Nanobody substitutions against an ArnR1-like protein

The target is an ArnR1-like winged helix-turn-helix domain-containing protein from Alphaproteobacteria.

Target sequence: MEDRFSIADRYILTMRIIQPARVQDVLRAYAEMWDVKEDDRLKDVIYSLHEKMREDGLLVDVRKGTYLLTAKGMEIAARFIKEREIDNRRLFLMKRQRRLYQ

Starting nanobody, numbered sequentially rather than by an antibody scheme: QVQLVESGGGLVQAGGSLRLSCAASGRTISTFLMAWFRQAPGKEREFVAAVVSNGYLNYADSVKGRFTISRDNAKNTVFLQMNSLKPEDTAVYYCAAADERRLGPGGRLEDYWGQGTQVTVSS

Predicted starting complex, target first:
């Protein structure tokens, strides 16, 4: 099975599921969602993508470094995930993160 | 330059409903991301709901299923229908806006805020 998601696509899907979110929240959720190690290499990639997404008009700062996808960002996300699926994926991440904290 | 004026707040018993309005003037809001925030005494202002310019919606988990955000571009107004209200919904509710066409490295929702409207939910 081919993985059709670029790193940028994965960022947008992660934000769509967990927004509103800070970039550090995206880093953690991305690592869980896509099963990659949360380390300095991933941090550098995620923070660079975050700045590019801001420059491209895909994110809006809604409160002191907490972001939502703009209409442009939401349209891109909608190509990959149906609205009815969002809550199931968010619940999955919350359950995984809850175990990690416990 | 956009001016935002909230209205519709008040005192309501738990389980009740209120409908907040945010009237915008100065510019049309059709290209704006519109959002509601709330701030309870002694707490930081928190996100409640947003509608982006093309109609997609976002809600805080604490209000999903109880609150509905909507926009009426013809009236240049955004609404928040609040149902099944709880005492923990007590707060000043603020409307905020960001022009999605003018976002860049400095683009922020906090550029345009209303004065707020008080919602008090008694137990």
């Amino acid at each position: 099975m081919e993985d059709r998601f670029s790193i940028a696509d994965r960022y947008i899907l992660t934000m769509r599921i967990i927004q509103p979110a800070r970039v550090q929240d995206v880093l953690r959720a991305y690592a869980e969602m896509w099963d990659v190690k949360e380390d300095d290499r991933l941090k550098d990639v995620i923070y660079s993508l975050h700045e590019k997404m801001r420059e491209d008009g895909l994110l809006v700062d809604v409160r002191k470094g907490t972001y939502l996808l703009t209409a442009k960002g939401m349209e891109i996300a909608a190509r990959f995930i149906k609205e009815r699926e969002i809550d199931n994926r968010r619940l999955f991440l919350m359950k995984r993160q809850r175990r990690l904290y416990q | 330059q956009v001016q935002l004026v909230e209205s519709g707040g008040g005192l309501v018993q738990a389980g009740g409903s209120l409908r907040l309005s945010c009237a915008a003037s100065g510019r049309t809001i059709s290209t704006f991301l519109m959002a509601w925030f709330r701030q309870a005494p002694g707490k930081e202002r928190e996100f409640v709901a947003a509608v982006v310019s093309n109609g997609y919606l976002n809600y805080a988990d604490s209000v999903k299923g109880r609150f509905t955000i909507s926009r009426d571009n013809a009236k240049n107004t955004v609404f928040l229908q609040m149902n099944s209200l709880k005492p923990e919904d007590t707060a000043v509710y603020y409307c905020a806006a960001a022009d999605e066409r003018r976002l860049g490295p400095g683009g922020r929702l906090e550029d345009y805020w209303g004065q707020g409207t008080q919602v008090t939910v008694s137990s």

Every structure and outcome here is a computed prediction, not a laboratory measurement.

What happens when the binder takes serine 53 to proline and tyrosine 56 to arginine, both in CDR2?

Predicted affinity falls sharply. Tyr56 lies against target Met74, Glu75 and Ala78, while Ser53 only grazes target Ala71. The candidate has no reliable pose; losing the ring or constraining the loop with proline could be responsible.

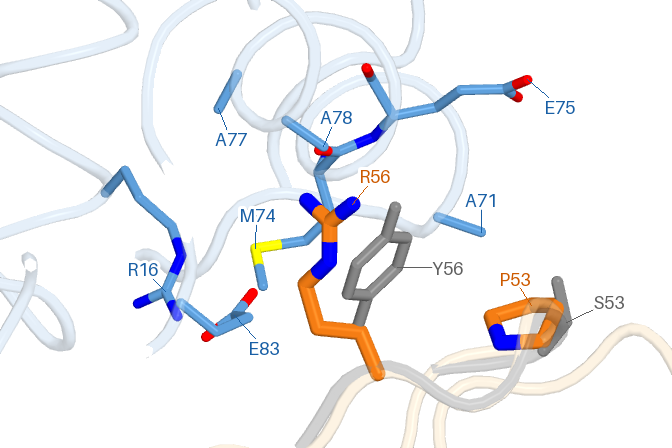
Serine 53 to proline and tyrosine 56 to arginine are overlaid on the earlier pose, with old side chains gray, new ones orange and target residues, including Ala71 and Met74, blue. Only one of the repeated predictions is pictured each time, with dashes for its possible hydrogen bonds; a bond that most other predictions lack is treated as absent in the text.

How does CDR3 respond to arginine 108 to glutamate with glutamate 110 to leucine?

The predicted effect is strongly negative. Arg108 rests against target Asp61, and Glu110 brushes target Asp61, Arg63 and Lys64. A new acid beside Asp61 may be repelled, though the candidate's placement is too uncertain to tell.

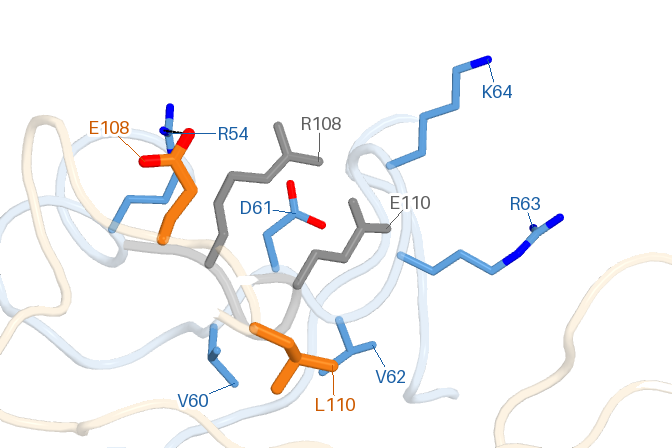
Arginine 108 to glutamate and glutamate 110 to leucine appear near target Asp61, Arg63 and Lys64.

What about arginine 108 to tyrosine alone?

The modelled interaction gets much weaker. Tyrosine still meets target Asp61, but binder Phe47 and Glu100 lose packing against target Leu68 and Ala71, and binder Lys64 nears the like-charged target Lys95. Arginine's positive charge may suit the aspartate better than a neutral ring does.

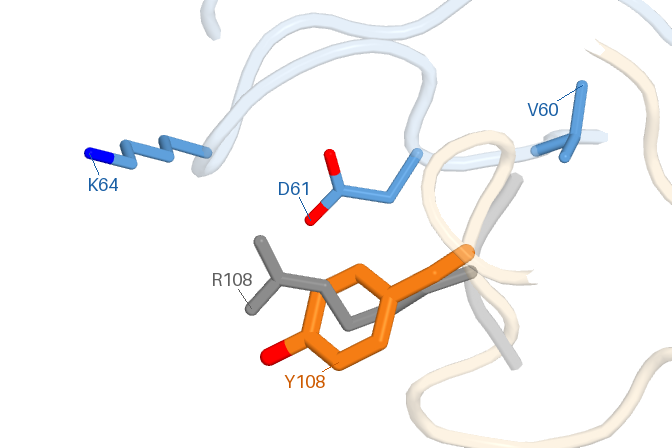
Arginine 108 to tyrosine is shown with target Val60, Asp61 and Lys64.

What follows from asparagine 54 to phenylalanine in CDR2 and glycine 104 to arginine in CDR3?

The pair is predicted to impair binding severely. Asn54 hydrogen-bonds to the backbone of target Ala71, which phenylalanine's side chain cannot do. Gly104 skims target Arg54, where another arginine could be repelled. Without a dependable pose, both explanations remain guesses.

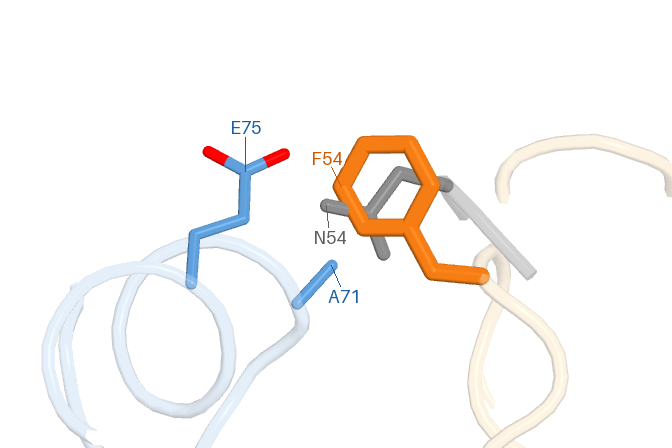
Asparagine 54 to phenylalanine appears beside target Ala71 and Glu75.

What does alanine 98 to tyrosine do in CDR3?

Predicted affinity rises. Alanine scarcely reaches target Val60, whereas tyrosine lies against Val60 and Val62 and hydrogen-bonds to the Val62 backbone. Covering this hydrophobic strand apparently outweighs losing the backbone hydrogen bonds of binder Arg45 and Leu109, along with Leu109's contact with target Val62. This candidate becomes the working design.

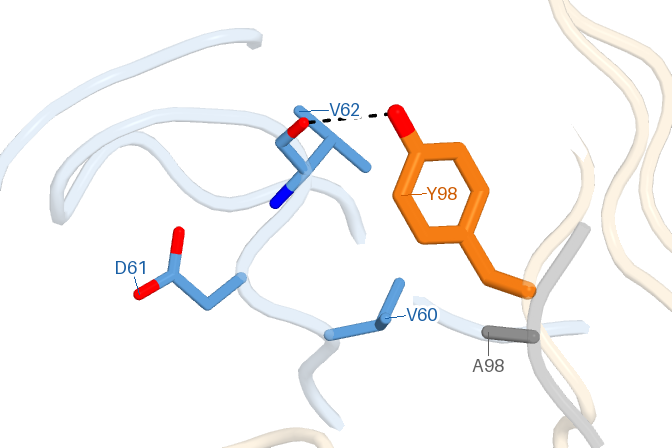
Alanine 98 to tyrosine is drawn with target Val60, Asp61 and Val62.

How does that design fare with tyrosine 98 to asparagine and arginine 108 to lysine?

Predicted affinity is far lower, and no trustworthy pose emerges. Arg108 now makes only glancing contact with target Val60 and Asp61, and lysine keeps its charge, so removing the ring from the target's valines is the likelier cause.

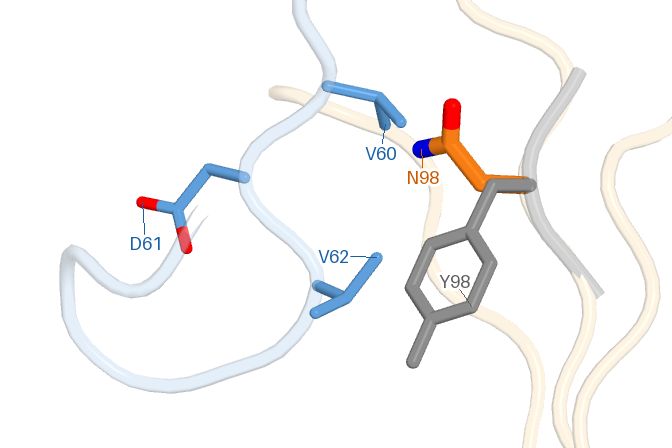
Tyrosine 98 to asparagine is overlaid on the earlier pose near target Val60 and Val62.

What comes of asparagine 58 to tyrosine in CDR2 with glutamate 100 to isoleucine in CDR3?

The modelled interaction gets far weaker. Asn58 touches target Gln19, while Glu100 fits against target Thr70 and Ala71 and hydrogen-bonds to the Ala71 backbone. Isoleucine's side chain cannot make that bond, but the new pose is uncertain and either substitution could be at fault.

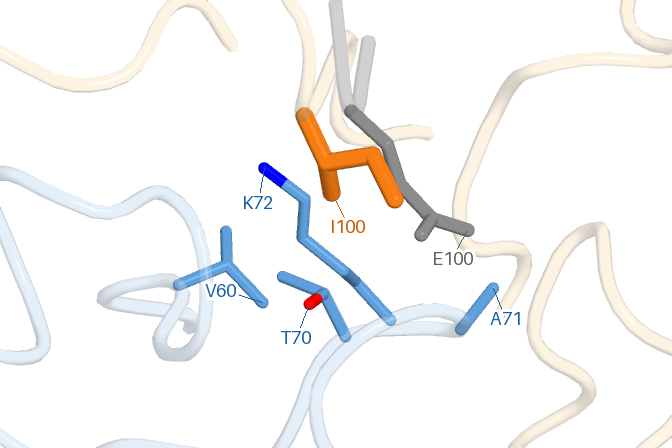
Glutamate 100 to isoleucine is overlaid on the earlier pose beside target Thr70 and Ala71.

What about asparagine 58 to glutamine, with aspartate 111 to arginine in CDR3?

This pair is predicted to improve binding. The longer Gln58 keeps the contact with target Gln19 and adds hydrogen bonds to Arg16 and to Gln19's side chain and backbone. Asp111 has no steady partner, but Arg111 forms a salt bridge and a backbone hydrogen bond with target Asp61. Binder Asp61 and Lys64 also regain salt bridges to target Arg90 and Asp87. Neither substitution can be credited alone, and both enter the working design.

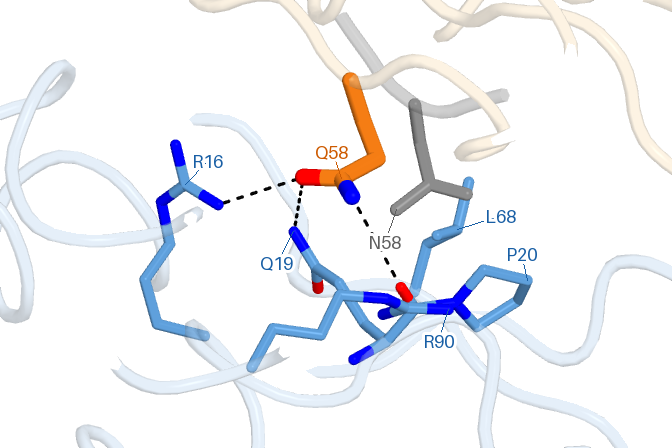
Asparagine 58 to glutamine is shown with target Arg16, Gln19 and Pro20.

What is the effect of glutamate 100 to aspartate?

Predicted affinity falls steeply. Aspartate still touches target Thr70 but loses both the packing and the hydrogen bond at Ala71. Elsewhere, binder Val52 leaves target Thr70 and binder Asp61 leaves target Arg90. Since the charge is unchanged, reach seems to matter.

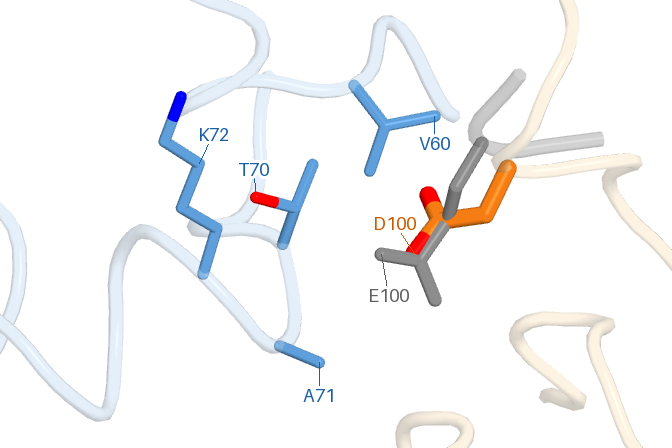
Glutamate 100 to aspartate appears beside target Thr70, Ala71 and Lys72.

How do leucine 103 to lysine and leucine 109 to histidine fare in CDR3?

Predicted affinity is about the same. Both leucines touch target Val60. Lys103 trades that for a hydrogen bond to the target's Arg54 backbone, while His109 keeps it and bonds to the target's Leu59 backbone. Binder Arg108 gains a salt bridge with target Asp61, but binder Arg45 and Pro105 lose contacts. The exchanges seem to cancel, and the leucines stay.

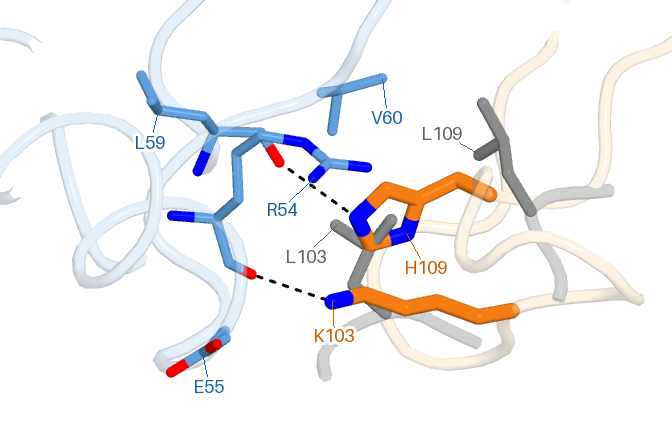
Leucine 103 to lysine and leucine 109 to histidine appear near target Arg54, Leu59 and Val60, with the old binder overlaid on the new pose.

What happens with glutamine 58 to asparagine and glutamate 100 to leucine?

The predicted effect is strongly negative, and the candidate cannot be placed reliably. Shortening Gln58 probably costs hydrogen bonds to target Arg16 and Gln19, while leucine's side chain has no polar group for the target's Ala71 backbone.

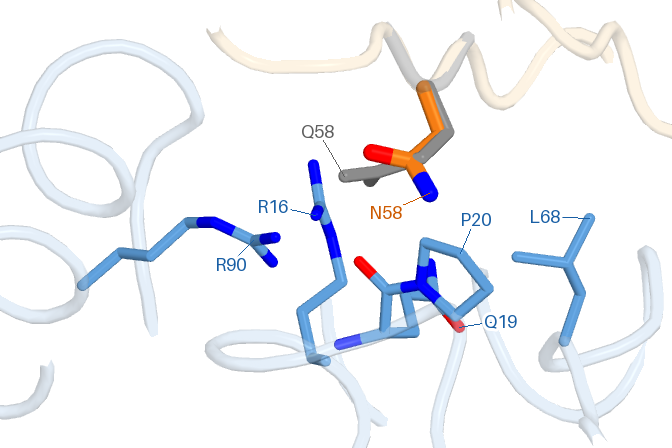
Glutamine 58 to asparagine is overlaid on the earlier pose near target Arg16 and Gln19.

How does CDR2 take valine 52 to methionine with tyrosine 56 to lysine?

Predicted affinity is much lower. Met52 keeps target Ala71 and Met74 but exchanges Thr70 for Leu68. Lys56 touches only target Met74, giving up tyrosine's contacts with Glu75 and Ala78, including a hydrogen bond to Glu75. Binder Arg111 also loses its salt bridge. Poorer coverage of the helix plausibly contributes.

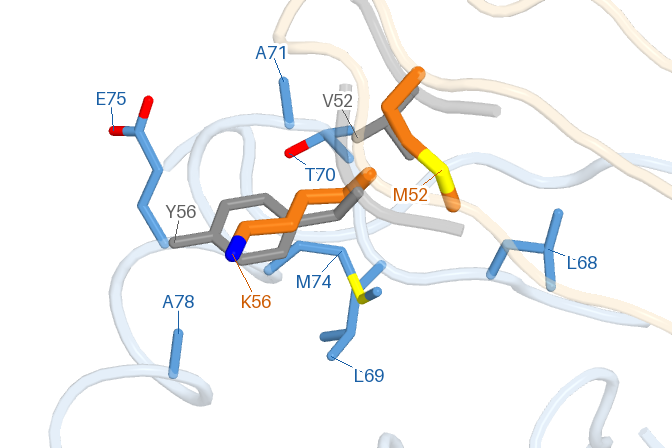
Valine 52 to methionine and tyrosine 56 to lysine are drawn with target Leu68, Ala71 and Met74.

What results from tyrosine 56 to arginine with leucine 103 to tyrosine?

The modelled interaction gets much weaker, leaving no credible pose. Arginine might seem a partner for target Glu75, yet it may replace the ring poorly against Met74 and Ala78. A bulkier residue 103 could also crowd target Val60.

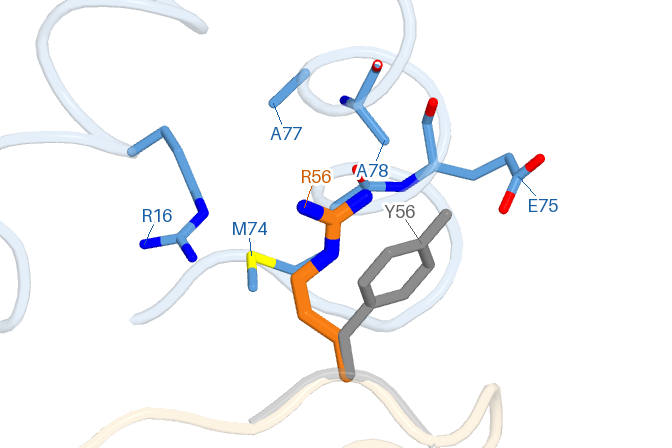
Tyrosine 56 to arginine is overlaid on the earlier pose beside target Met74, Glu75 and Ala78.

What about tyrosine 56 to isoleucine alone?

This substitution is predicted to impair binding greatly. The new contacts cannot be read with confidence, but hydrophobicity alone appears insufficient: a short, branched side chain may not span target Met74, Glu75 and Ala78 as a flat ring does.

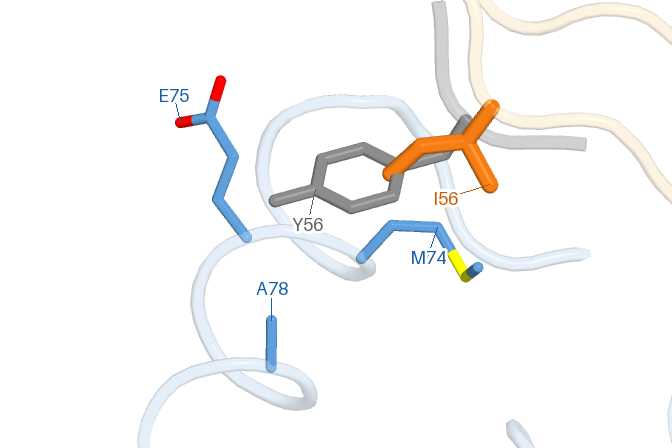
Tyrosine 56 to isoleucine is shown with target Met74, Glu75 and Ala78.

And tyrosine 56 to glycine?

Predicted affinity falls a long way. Of the ring's contacts, only a faint touch on target Met74 remains. Binder Pro105 and Leu109 lose contacts and Arg111 its salt bridge, although Gly106 gains a hydrogen bond to target Arg54. The ring may therefore help seat CDR3 as well.

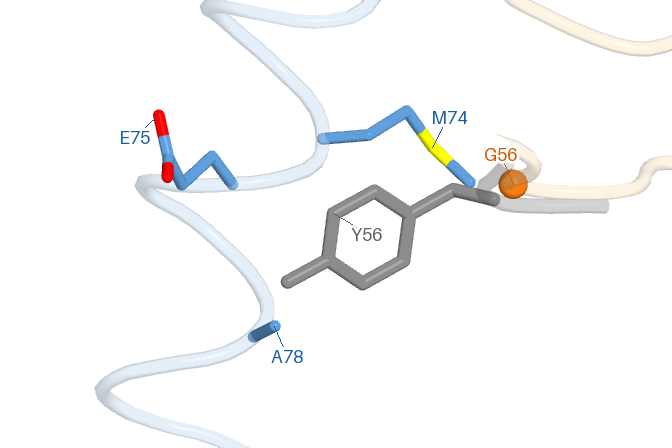
Tyrosine 56 to glycine appears beside target Met74, Glu75 and Ala78.

What do tyrosine 56 to phenylalanine and leucine 57 to valine do together?

The predicted effect is roughly neutral. Phenylalanine covers target Met74, Glu75 and Ala78 without the hydrogen bond, and either residue at 57 merely brushes target Arg16 and Met74. This suggests that the ring matters more than its hydroxyl. The working design is unchanged.

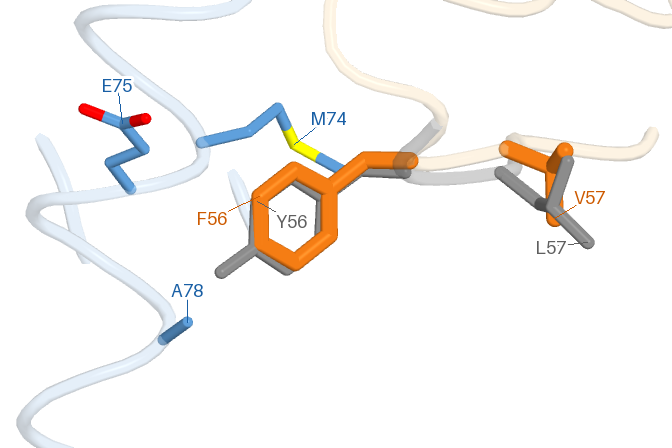
Tyrosine 56 to phenylalanine and leucine 57 to valine are drawn with target Met74, Glu75 and Ala78.

How does a candidate with serine 53 to glutamine and arginine 111 to proline compare?

Its predicted affinity is far lower. Residue 53 still only grazes target Ala71, but proline loses arginine's salt bridge and hydrogen bond to target Asp61. Binder Val52, Pro105 and Leu109 shed contacts too. Position 111 is the likelier cause, though it is not isolated.

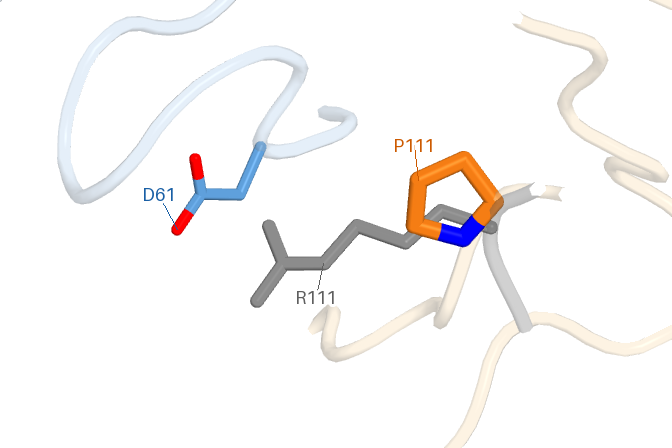
Arginine 111 to proline is shown with target Asp61.

What does glutamate 100 to tyrosine do?

The modelled interaction gets far weaker, with no dependable pose. The large ring presumably cannot reproduce glutamate's fit against target Thr70 and Ala71 or its hydrogen bond to the backbone there.

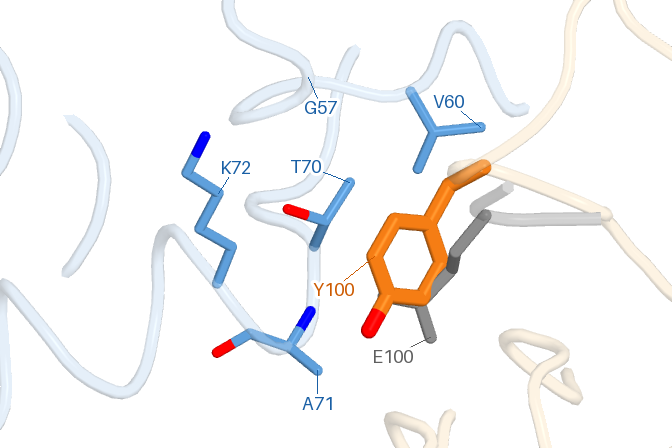
Glutamate 100 to tyrosine is overlaid on the earlier pose near target Thr70, Ala71 and Lys72.

The best design carries alanine 98 to tyrosine, asparagine 58 to glutamine and aspartate 111 to arginine. Its predicted affinity is far higher than the starting nanobody's, and its interface is modelled with confidence.

Final sequence: QVQLVESGGGLVQAGGSLRLSCAASGRTISTFLMAWFRQAPGKEREFVAAVVSNGYLQYADSVKGRFTISRDNAKNTVFLQMNSLKPEDTAVYYCAAYDERRLGPGGRLERYWGQGTQVTVSS

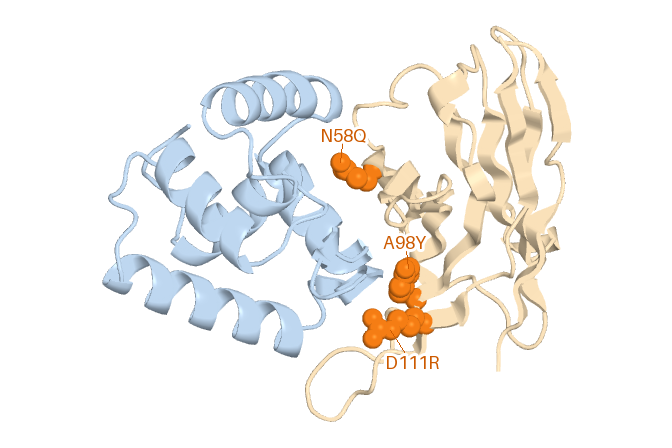
The whole complex shows the target in pale blue and the binder in pale orange, with substituted side chains as orange spheres.

Against this target, the predictions favor aromatic rings in two places: tyrosine or phenylalanine at binder position 56, on the target's Met74 helix, and tyrosine at 98, over target Val60 and Val62. They favor glutamate at 100, long enough to reach the target's Ala71 backbone, and, as a pair, glutamine at 58 facing target Arg16 and Gln19 with arginine at 111 facing target Asp61. Positions 57, 103 and 109 appear to tolerate some change. The predictions argue against nonaromatic residues at 56 and shorter, hydrophobic or bulky ones at 100, and for caution in replacing binder Arg108 or, less certainly, Asn54 and Gly104.